# Fitting a minibinder to an SH3 domain-containing protein

A tryptophan sits beside a phenylalanine in a loop of the target, an SH3 domain-containing protein from Mesorhizobium. Its broad aromatic ring is the landmark of the site where a 94-residue minibinder is modelled to dock.

Target sequence: MRSIAFRIAVLLLAMPYGSATAATCYHVVNVDFWDMLYIRTQPSHLSRAAGAIAPDHYGIIVATGPCKPAGADRKRQWCPVTYYPLPSVSRHGYVKAYFVETAACPDPKNPVAEQ

Starting binder sequence: GEGENSVDGLIIRSKKLIKRIEKLLKKAKKPVARFTSTKNENEPPVTAVMSKKAVKRVLKKVKKAVKKRAKRKILLGAVRILSDILKGLKEQLQ

The predicted pose of the binder on its target:
């Protein structure tokens, strides 16, 4: 009885640790204040822009997968992201790893970050 | 003209744009849309969203660059971002 309840509790705790709530966010680095970081449709600077992020951006940048190729110099890596300039608006694509740095995601109750 | 894109010309243009932005920013009640073109002229412009606080930080950075007589390239970038911000404010306030 107690060992069964303990195992159920462990499973319940593992569920809250799921990757769905374990968010990694980015902020923009290495971009001049007059410039923008483009979100590309493919992991290539030659692909079309799906969006743009100001270095003092409004909204949040959510990591949606690992940067590739693994182990490569960050100037050669691309990171999949979803950018939310507003809560109801999203832009999906790739950013060059050199221009982002990991950051804590904003409070879930207020997912739109002002910087 | 070449004169408007000289360091002195860009300083004058930046100061004029800052003044216009500050006037309109007092009226803005929502985050400012900044419209900017991609490098590919055949693609539609993209929008970034800026808070009033973020706009004020950009104005402060440009004022500093103007005061220091920054290199022409920096001042060109400043005029471009100021023009984009002004367009967004005009579009919001119509």
């Amino acid at each position: 009885m107690r060992s069964i309840a303990f195992r159920i509790a462990v499973l319940l705790l593992a569920m809250p640790y799921g990757s769905a709530t374990a968010a990694t966010c980015y902020h923009v680095v290495n971009v001049d204040f007059w410039d923008m970081l483009y979100i590309r449709t493919q992991p290539s600077h030659l692909s079309r822009a799906a969006g743009a992020i100001a270095p003092d951006h409004y909204g949040i940048i959510v990591a949606t997968g690992p940067c590739k190729p693994a182990g490569a110099d960050r100037k050669r890596q691309w990171c999949p992201v979803t950018y939310y300039p507003l809560p109801s608006v999203s832009r999906h694509g790739y950013v060059k790893a050199y221009f982002v740095e990991t950051a804590a995601c904003p409070d879930p109750k207020n997912p739109v970050a002002e910087q | 003209g070449e004169g408007e894109n000289s360091v002195d010309g860009l300083i004058i243009r930046s100061k004029k744009l800052i003044k216009r932005i500050e006037k309109l920013l007092k009226k803005a009640k929502k985050p400012v849309a900044r419209f900017t073109s991609t490098k590919n002229e055949n693609e539609p412009p993209v929008t970034a969203v800026m808070s009033k606080k973020a706009v004020k930080r950009v104005l402060k950075k440009v004022k500093k660059a103007v005061k220091k007589r920054a290199k022409r390239k920096i001042l060109l970038g400043a005029v471009r971002i100021l023009s984009d911000i002004l367009k967004g404010l005009k579009e919001q306030l119509q």

Every structure here, and every judgment that a change strengthens, weakens or preserves binding, is computed rather than measured.

That tryptophan is target W34. At the start, the binder's second and third helices cover it and target F33, while the binder's two strands and their connecting loop reach target M36, Y38, A52 and Y58. Each step makes substitutions in the current lead, initially the starting design, and is compared with that lead.

## The rim of the interface and the helices behind it

Step 1. Here's the takeaway for S51N/G77L/I81F: predicted binding deteriorates. In the lead, binder S51 rests against target Y58 and hydrogen-bonds to target E114, binder G77 grazes target W34, and binder I81 sits against target F33 and W34. The variant cannot be placed reliably on the target. Two larger side chains may crowd the tryptophan, though the change at binder position 51 could also matter.

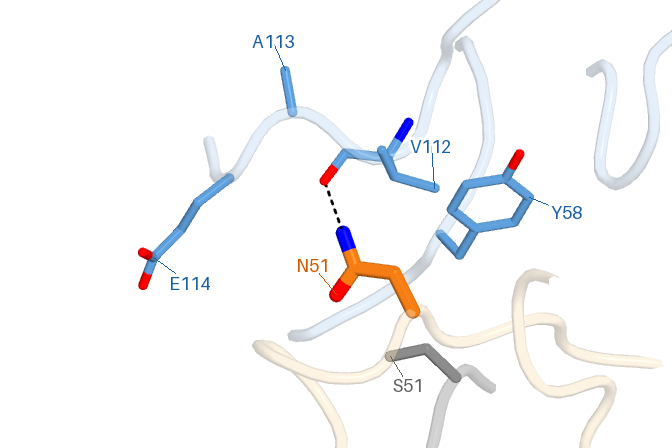
S51N is shown near target Y58 and E114, with the old side chain gray, the new one orange and target residues blue. The close-ups each come from a single predicted structure, whose polar contacts are dashed; the text counts only contacts that most of the models share.

Step 2. After E43G/R57K/G77Y, the predicted affinity is lower. Binder E43 originally lies against target R48, and binder R57 brushes target D56 and Q115. No dependable bound arrangement emerges for the variant. Glycine may loosen the binder's loop, and tyrosine again adds bulk near target W34, but these effects cannot be separated.

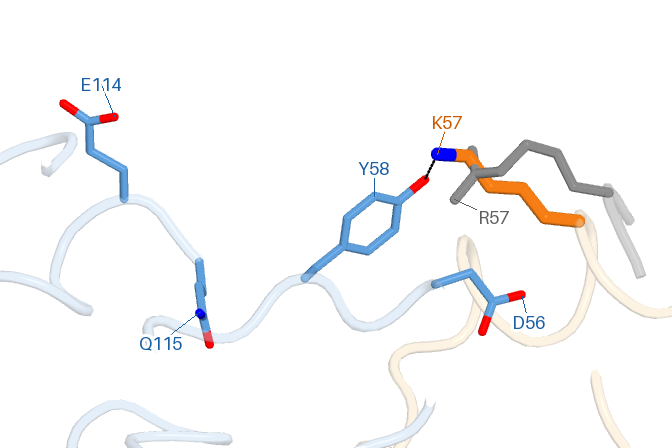
R57K is shown with target D56, Y58, E114 and Q115.

Step 3. For E43W/K61M, the computed call is worse. Binder K61 normally lays its carbon chain on target F33 and forms a salt bridge, a pairing of opposite charges, with target D56. Methionine cannot make that bridge, and tryptophan replaces an acid near target R48. Lost charge pairing may be why the docking becomes uncertain.

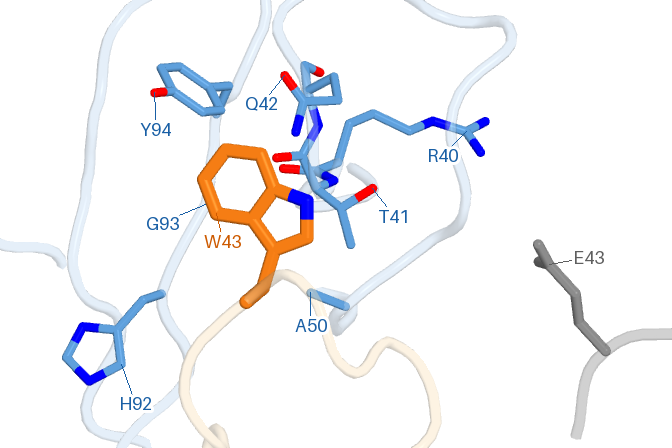
E43W is laid onto the earlier design's pose, near target R40, Q42 and Y94.

Step 4. A look at S14A/L24M gives a prediction of reduced binding. Both positions lie in the binder's first helix and have no steady contact with the target, yet the variant has no convincing pose. The contacts do not explain this result.

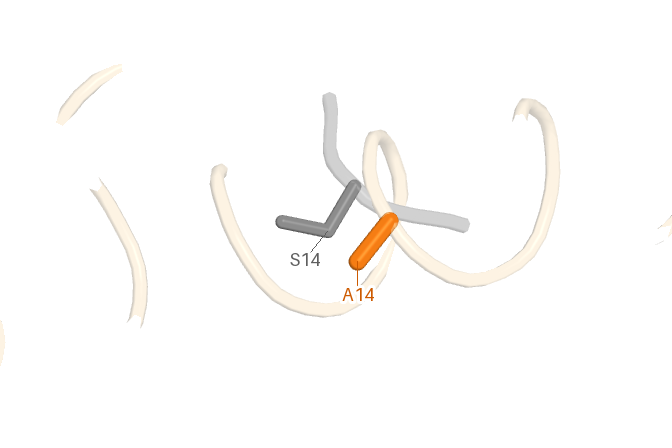
S14A is shown with no target residue close enough to draw.

Step 5. The takeaway for S37E/E43I/K61R is that modelled binding deteriorates. In the lead, the backbone of binder S37 hydrogen-bonds to target Y38. The substitutions move a negative charge along the binder's loop and put a larger basic group beside target F33 and D56. With no reliable pose to inspect, the cause stays open. The starting design remains the current lead.

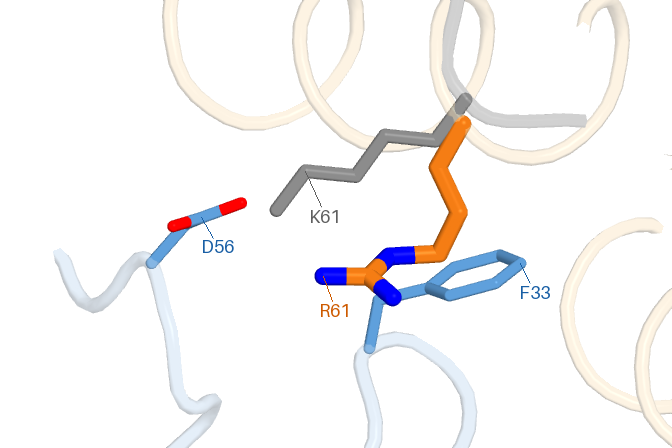
K61R is laid onto the earlier design's pose beside target F33 and D56.

## The second strand and its neighbors

Step 6. After S37R/T47L/V58F, the predicted affinity is higher. Binder V58 only skims target F33 and D56, whereas F58 settles against target F33, plausibly because the larger ring spans the gap. Binder R37 keeps the backbone bond to target Y38, and binder L47 adds light touches on target P85, V89 and R91 to the one on A52.

Elsewhere, binder V46 gains target A49 and binder I74 gains target F33. Binder T36 and A48 release target M36, and binder R34 loses its hydrogen bond to the backbone of target W34. No single substitution can take the credit, and all three enter the current lead.

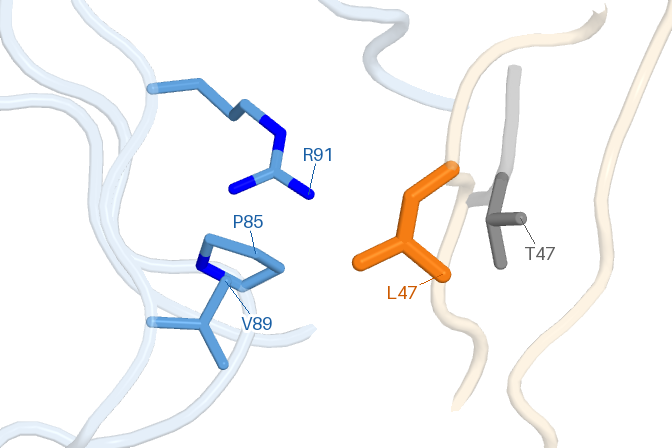
T47L is shown with target P85, V89 and R91.

Step 7. For L47F, the predicted call is worse. The binder adopts a different pose, with F47 against target P106 instead of the patch that leucine touches. The rigid ring may fit poorly in the original arrangement, so the lead keeps L47.

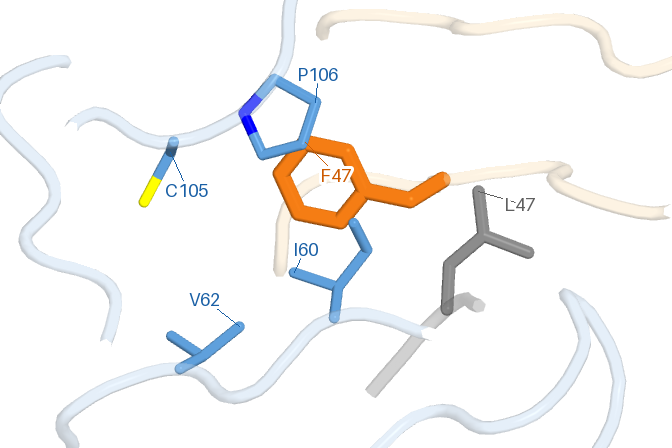
L47F is shown near target I60, V62, C105 and P106, with the old binder laid onto the new pose.

Step 8. V46T/R57K is predicted to reduce binding. Binder V46 covers target A49, G51 and A52, while the more polar threonine keeps only G51 and A52. Binder R57 forms a salt bridge with target D56 in this lead, but lysine finds no steady partner despite having the same charge.

The backbone bond from binder R37 to target Y38 also disappears. New contacts from binder T38 to target A49 and binder L47 to target P85 apparently do not compensate, and the pair is dropped.

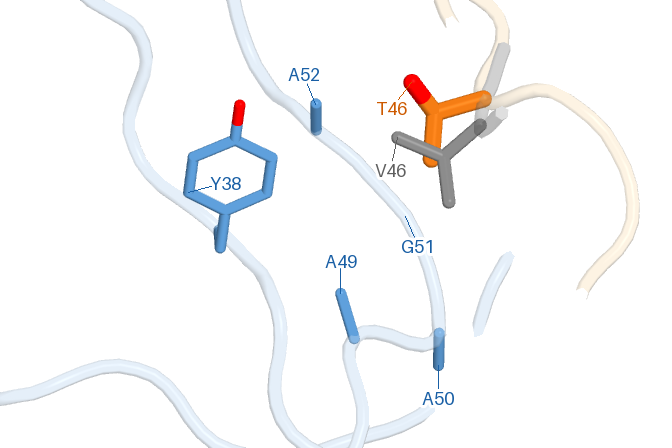
V46T is shown with target Y38, A49, G51 and A52.

## Around target Y58

Step 9. Here's the takeaway for R34Y/E43Q/S51L: predicted binding weakens. The binder docks differently, with L51 keeping the serine's contact with target Y58 and adding target L86. Meanwhile, binder positions 34 and 43 lose target M36 and R48, respectively. One residue can gain contact while the design as a whole fares worse, and the lead is unchanged.

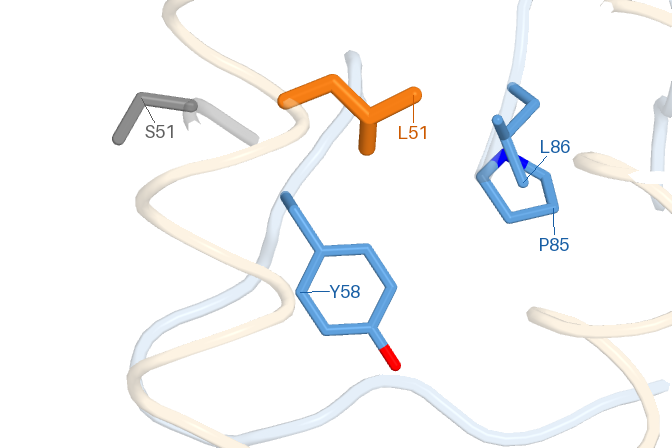
S51L is shown near target Y58, P85 and L86, with the old binder laid onto the new pose.

Step 10. After P31K/K53S, the computed affinity is far higher. Binder P31 lies against target Y58, whereas K31 only grazes target E114. Binder K53 contacts target E114, whereas S53 has no steady partner.

The binder's loop also adjusts: K39 takes over the backbone bond and packing with target Y38 from binder R37 and T38, and binder E43 gains a salt bridge to target R40. Binder R34 loses its packing on target M36. Removing proline may let the first strand settle more comfortably, but contacts at the substituted sites do not explain so large a gain. Both substitutions join the current lead.

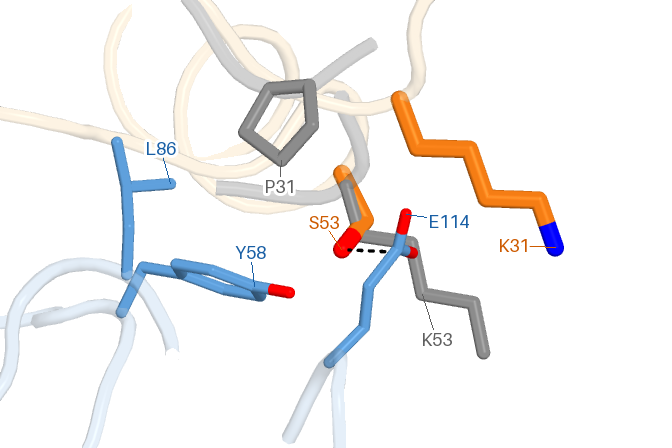
P31K/K53S is shown with target Y58, L86 and E114.

## The third helix and target W34

Step 11. For I81A, the computed call is far worse. Binder I81 presses against target W34, and with alanine there the binder has no reliable placement. Since this substitution comes alone, it suggests that the isoleucine's hydrophobic bulk matters, whether for covering the ring or for supporting the helix. I81 stays.

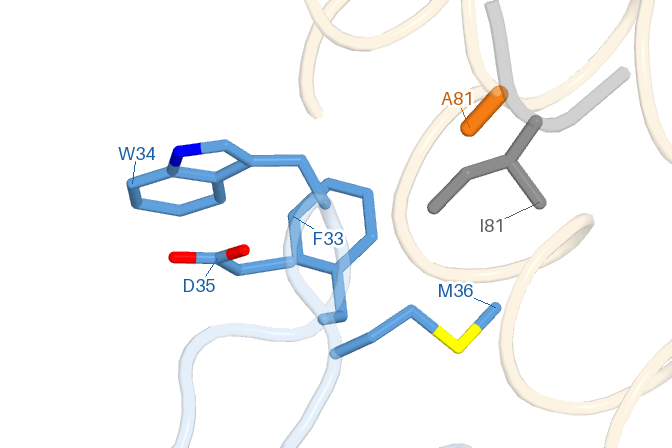
I81A is laid onto the earlier design's pose beside target F33, W34, D35 and M36.

Step 12. A look at E43D/K73T/I74V gives a prediction of sharply reduced binding. The shorter binder D43 loses the salt bridge to target R40, and the smaller binder V74 keeps target W34 but loses target F33. The pose shifts, and binder position 73 trades a light touch on target W34 for a backbone bond to target Y38, while binder K39 loses its own. Binder K61 gains a salt bridge to target D56. Shortened reach is a plausible cause of the decline, and none of the three is kept.

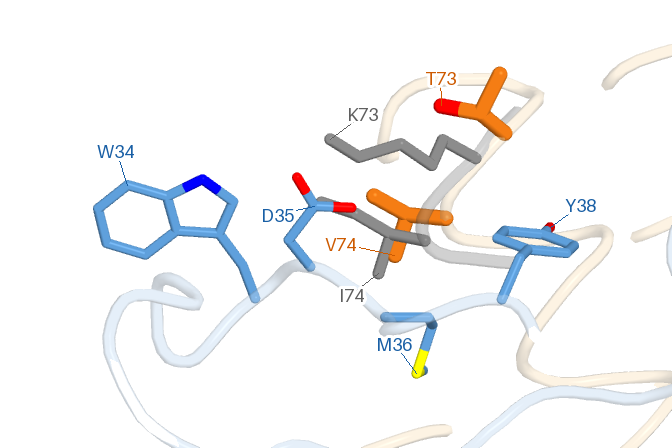
K73T/I74V is shown near target W34, M36 and Y38, with the old binder laid onto the new pose.

## The start of the second helix

Step 13. The takeaway for R37M/K52Y/R57N is that predicted binding holds about steady. Binder M37 keeps the arginine's contact with target M36 and adds target A52, while binder position 52 has no steady contact either way. Binder N57 replaces the salt bridge to target D56 with a hydrogen bond, so a neutral polar partner may suffice there.

Binder L47 gains a backbone bond with target A52 and binder I81 reaches target D35, but binder K39 loses its bond to target Y38. These exchanges seem to balance, and the lead stays as it is.

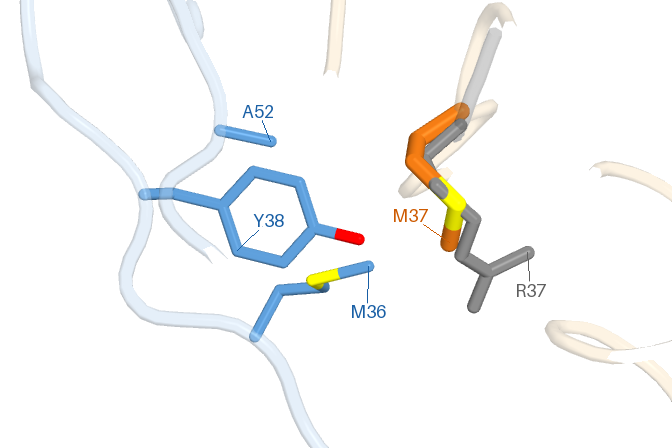
R37M is shown with target M36, Y38 and A52.

Step 14. After S53N, the predicted affinity is far lower. Binder S53 makes no steady target contact, while N53 hydrogen-bonds to the backbone of target Q115 in a different pose. That bond does not explain the loss, which may instead reflect leaving the earlier arrangement. The lead retains serine.

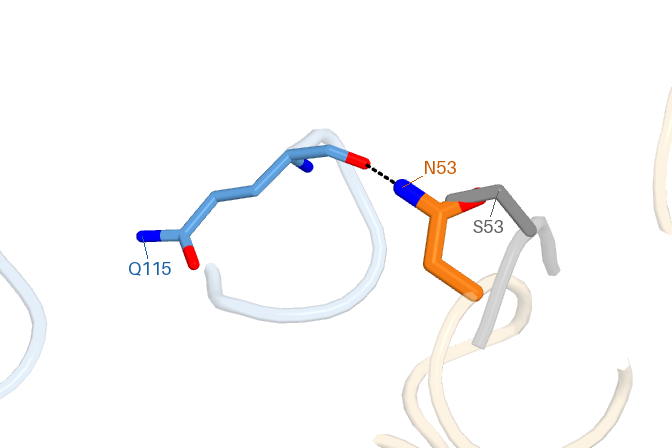
S53N is shown near target Q115, with the old binder laid onto the new pose.

## The surface around target M36 and Y38

Step 15. For R34F, the predicted call is better. Binder R34 only brushes target L86 in this lead, whereas F34 rests on target M36. An aromatic face suits methionine's nonpolar, sulfur-containing side chain, which may explain the gain. Tyrosine makes no such contact in step 9, but it carries a hydroxyl and comes with other substitutions in an earlier lead.

Binder R37 and T38 take back the contacts with target Y38 from binder K39, and binder K31 replaces binder S51 against target Y58. R34F joins the current lead.

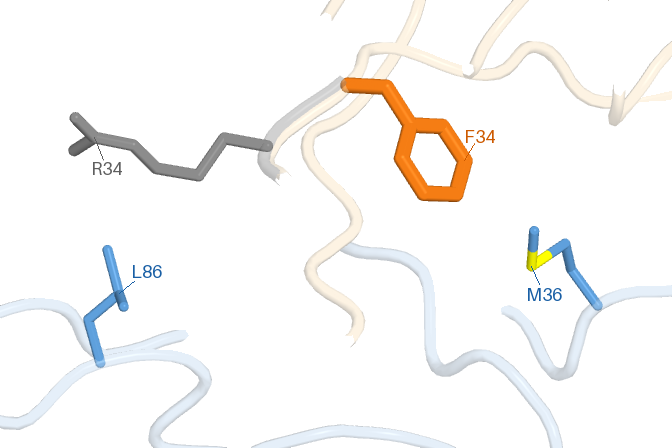
R34F is shown with target M36 and L86.

Step 16. T38S is predicted to do essentially nothing to binding. Serine preserves the threonine's contact with target Y38 and adds a hydrogen bond to target R40. Such a bond competes with water and may bring little net benefit. The lead keeps T38.

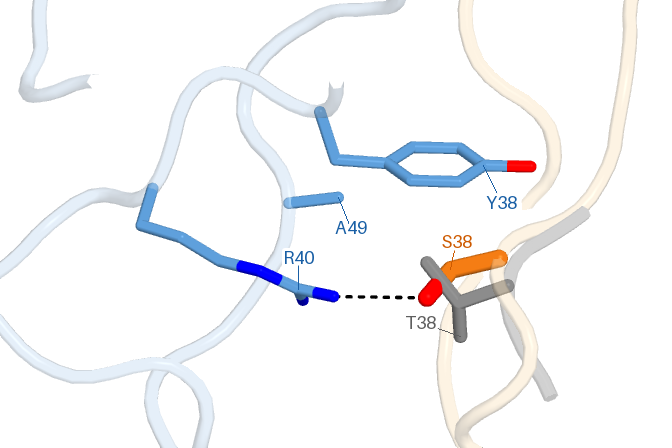
T38S is shown with target Y38, R40 and A49.

Step 17. Here's the takeaway for T38W/V46Q: modelled binding deteriorates greatly. Binder T38 and V46 both lie against target Y38, and the valine also covers target A49, G51 and A52. The variant yields no trustworthy pose. A bulky ring and a longer polar side chain probably suit this close-fitting surface poorly, though either could be responsible. Neither is kept.

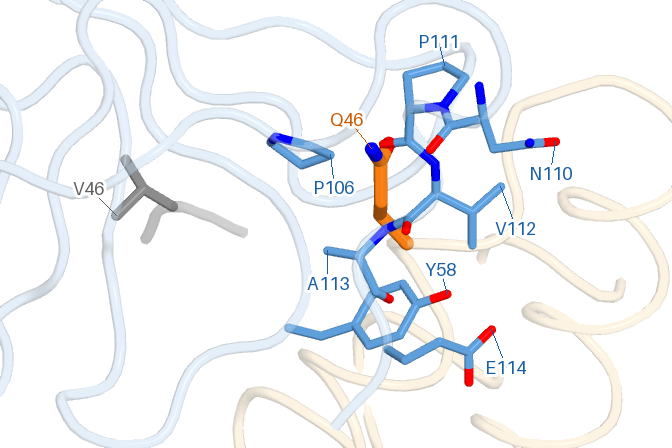
V46Q is laid onto the earlier design's pose, with target residues including Y58, P106 and E114.

Step 18. After A48L/R57K, the expected affinity is far lower. Binder A48 just reaches target A52, while L48 contacts target M36, A52, I53 and A54. However, binder V49 loses both its backbone bond and its packing with target Y58, suggesting that leucine wedges the strand away.

Binder K57 again fails to hold target D56, although binder K61 gains a salt bridge there, and binder I81 loses target D35. Either substitution could drive the decline, and both are discarded.

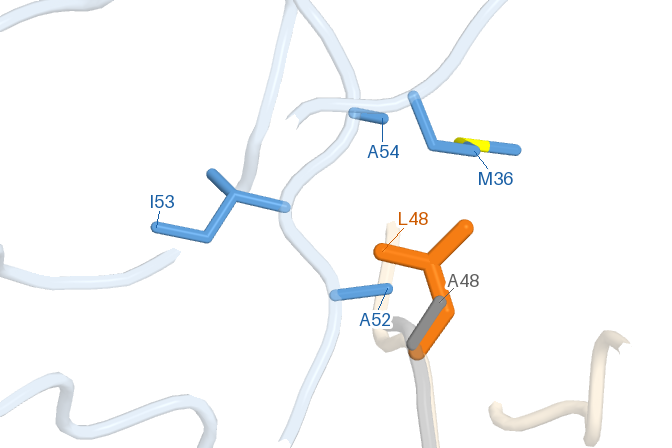
A48L is shown with target M36, A52, I53 and A54.

## The whole interface

The best design is the lead from step 15, carrying P31K/R34F/S37R/T47L/K53S/V58F. Its predicted binding is far better than the starting design's, and its interface is modelled with confidence.

Final binder sequence: GEGENSVDGLIIRSKKLIKRIEKLLKKAKKKVAFFTRTKNENEPPVLAVMSKSAVKRFLKKVKKAVKKRAKRKILLGAVRILSDILKGLKEQLQ

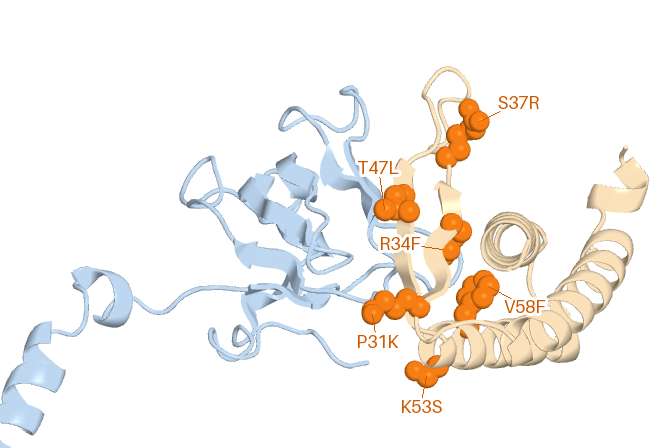
The final complex shows the target in pale blue and the binder in pale orange, with side chains that differ from the start as orange spheres.

The predictions favor hydrophobic cover for the target's aromatic loop: binder F58 on target F33, binder I74 across target F33 and W34, binder I81 over target W34 to M36, and binder F34 on target M36. Single substitutions support F34 and I81 directly, while the evidence for F58 and I74 comes from combined changes.

Along the binder's second strand, they favor compact V46 and A48, and leucine over phenylalanine at position 47. In this arrangement, binder L47 and V49 make backbone hydrogen bonds with target A52 and Y58. Target Y38 is held by the backbone of binder R37 and a small threonine or serine at binder position 38. At the rim, the favored set includes binder K31 together with S53, binder E43 near target R48, and a partner for target D56 at binder position 57, either arginine or possibly asparagine.

The predictions argue against trimming binder I81 to alanine or putting asparagine at binder position 53. With less certainty, because the changes come in groups, they also disfavor bulk at binder positions 48 and 77, polar side chains at 46, lysine at 57 and replacement of E43. Above all, they favor added contacts that leave the pose and the strand's backbone pairing intact.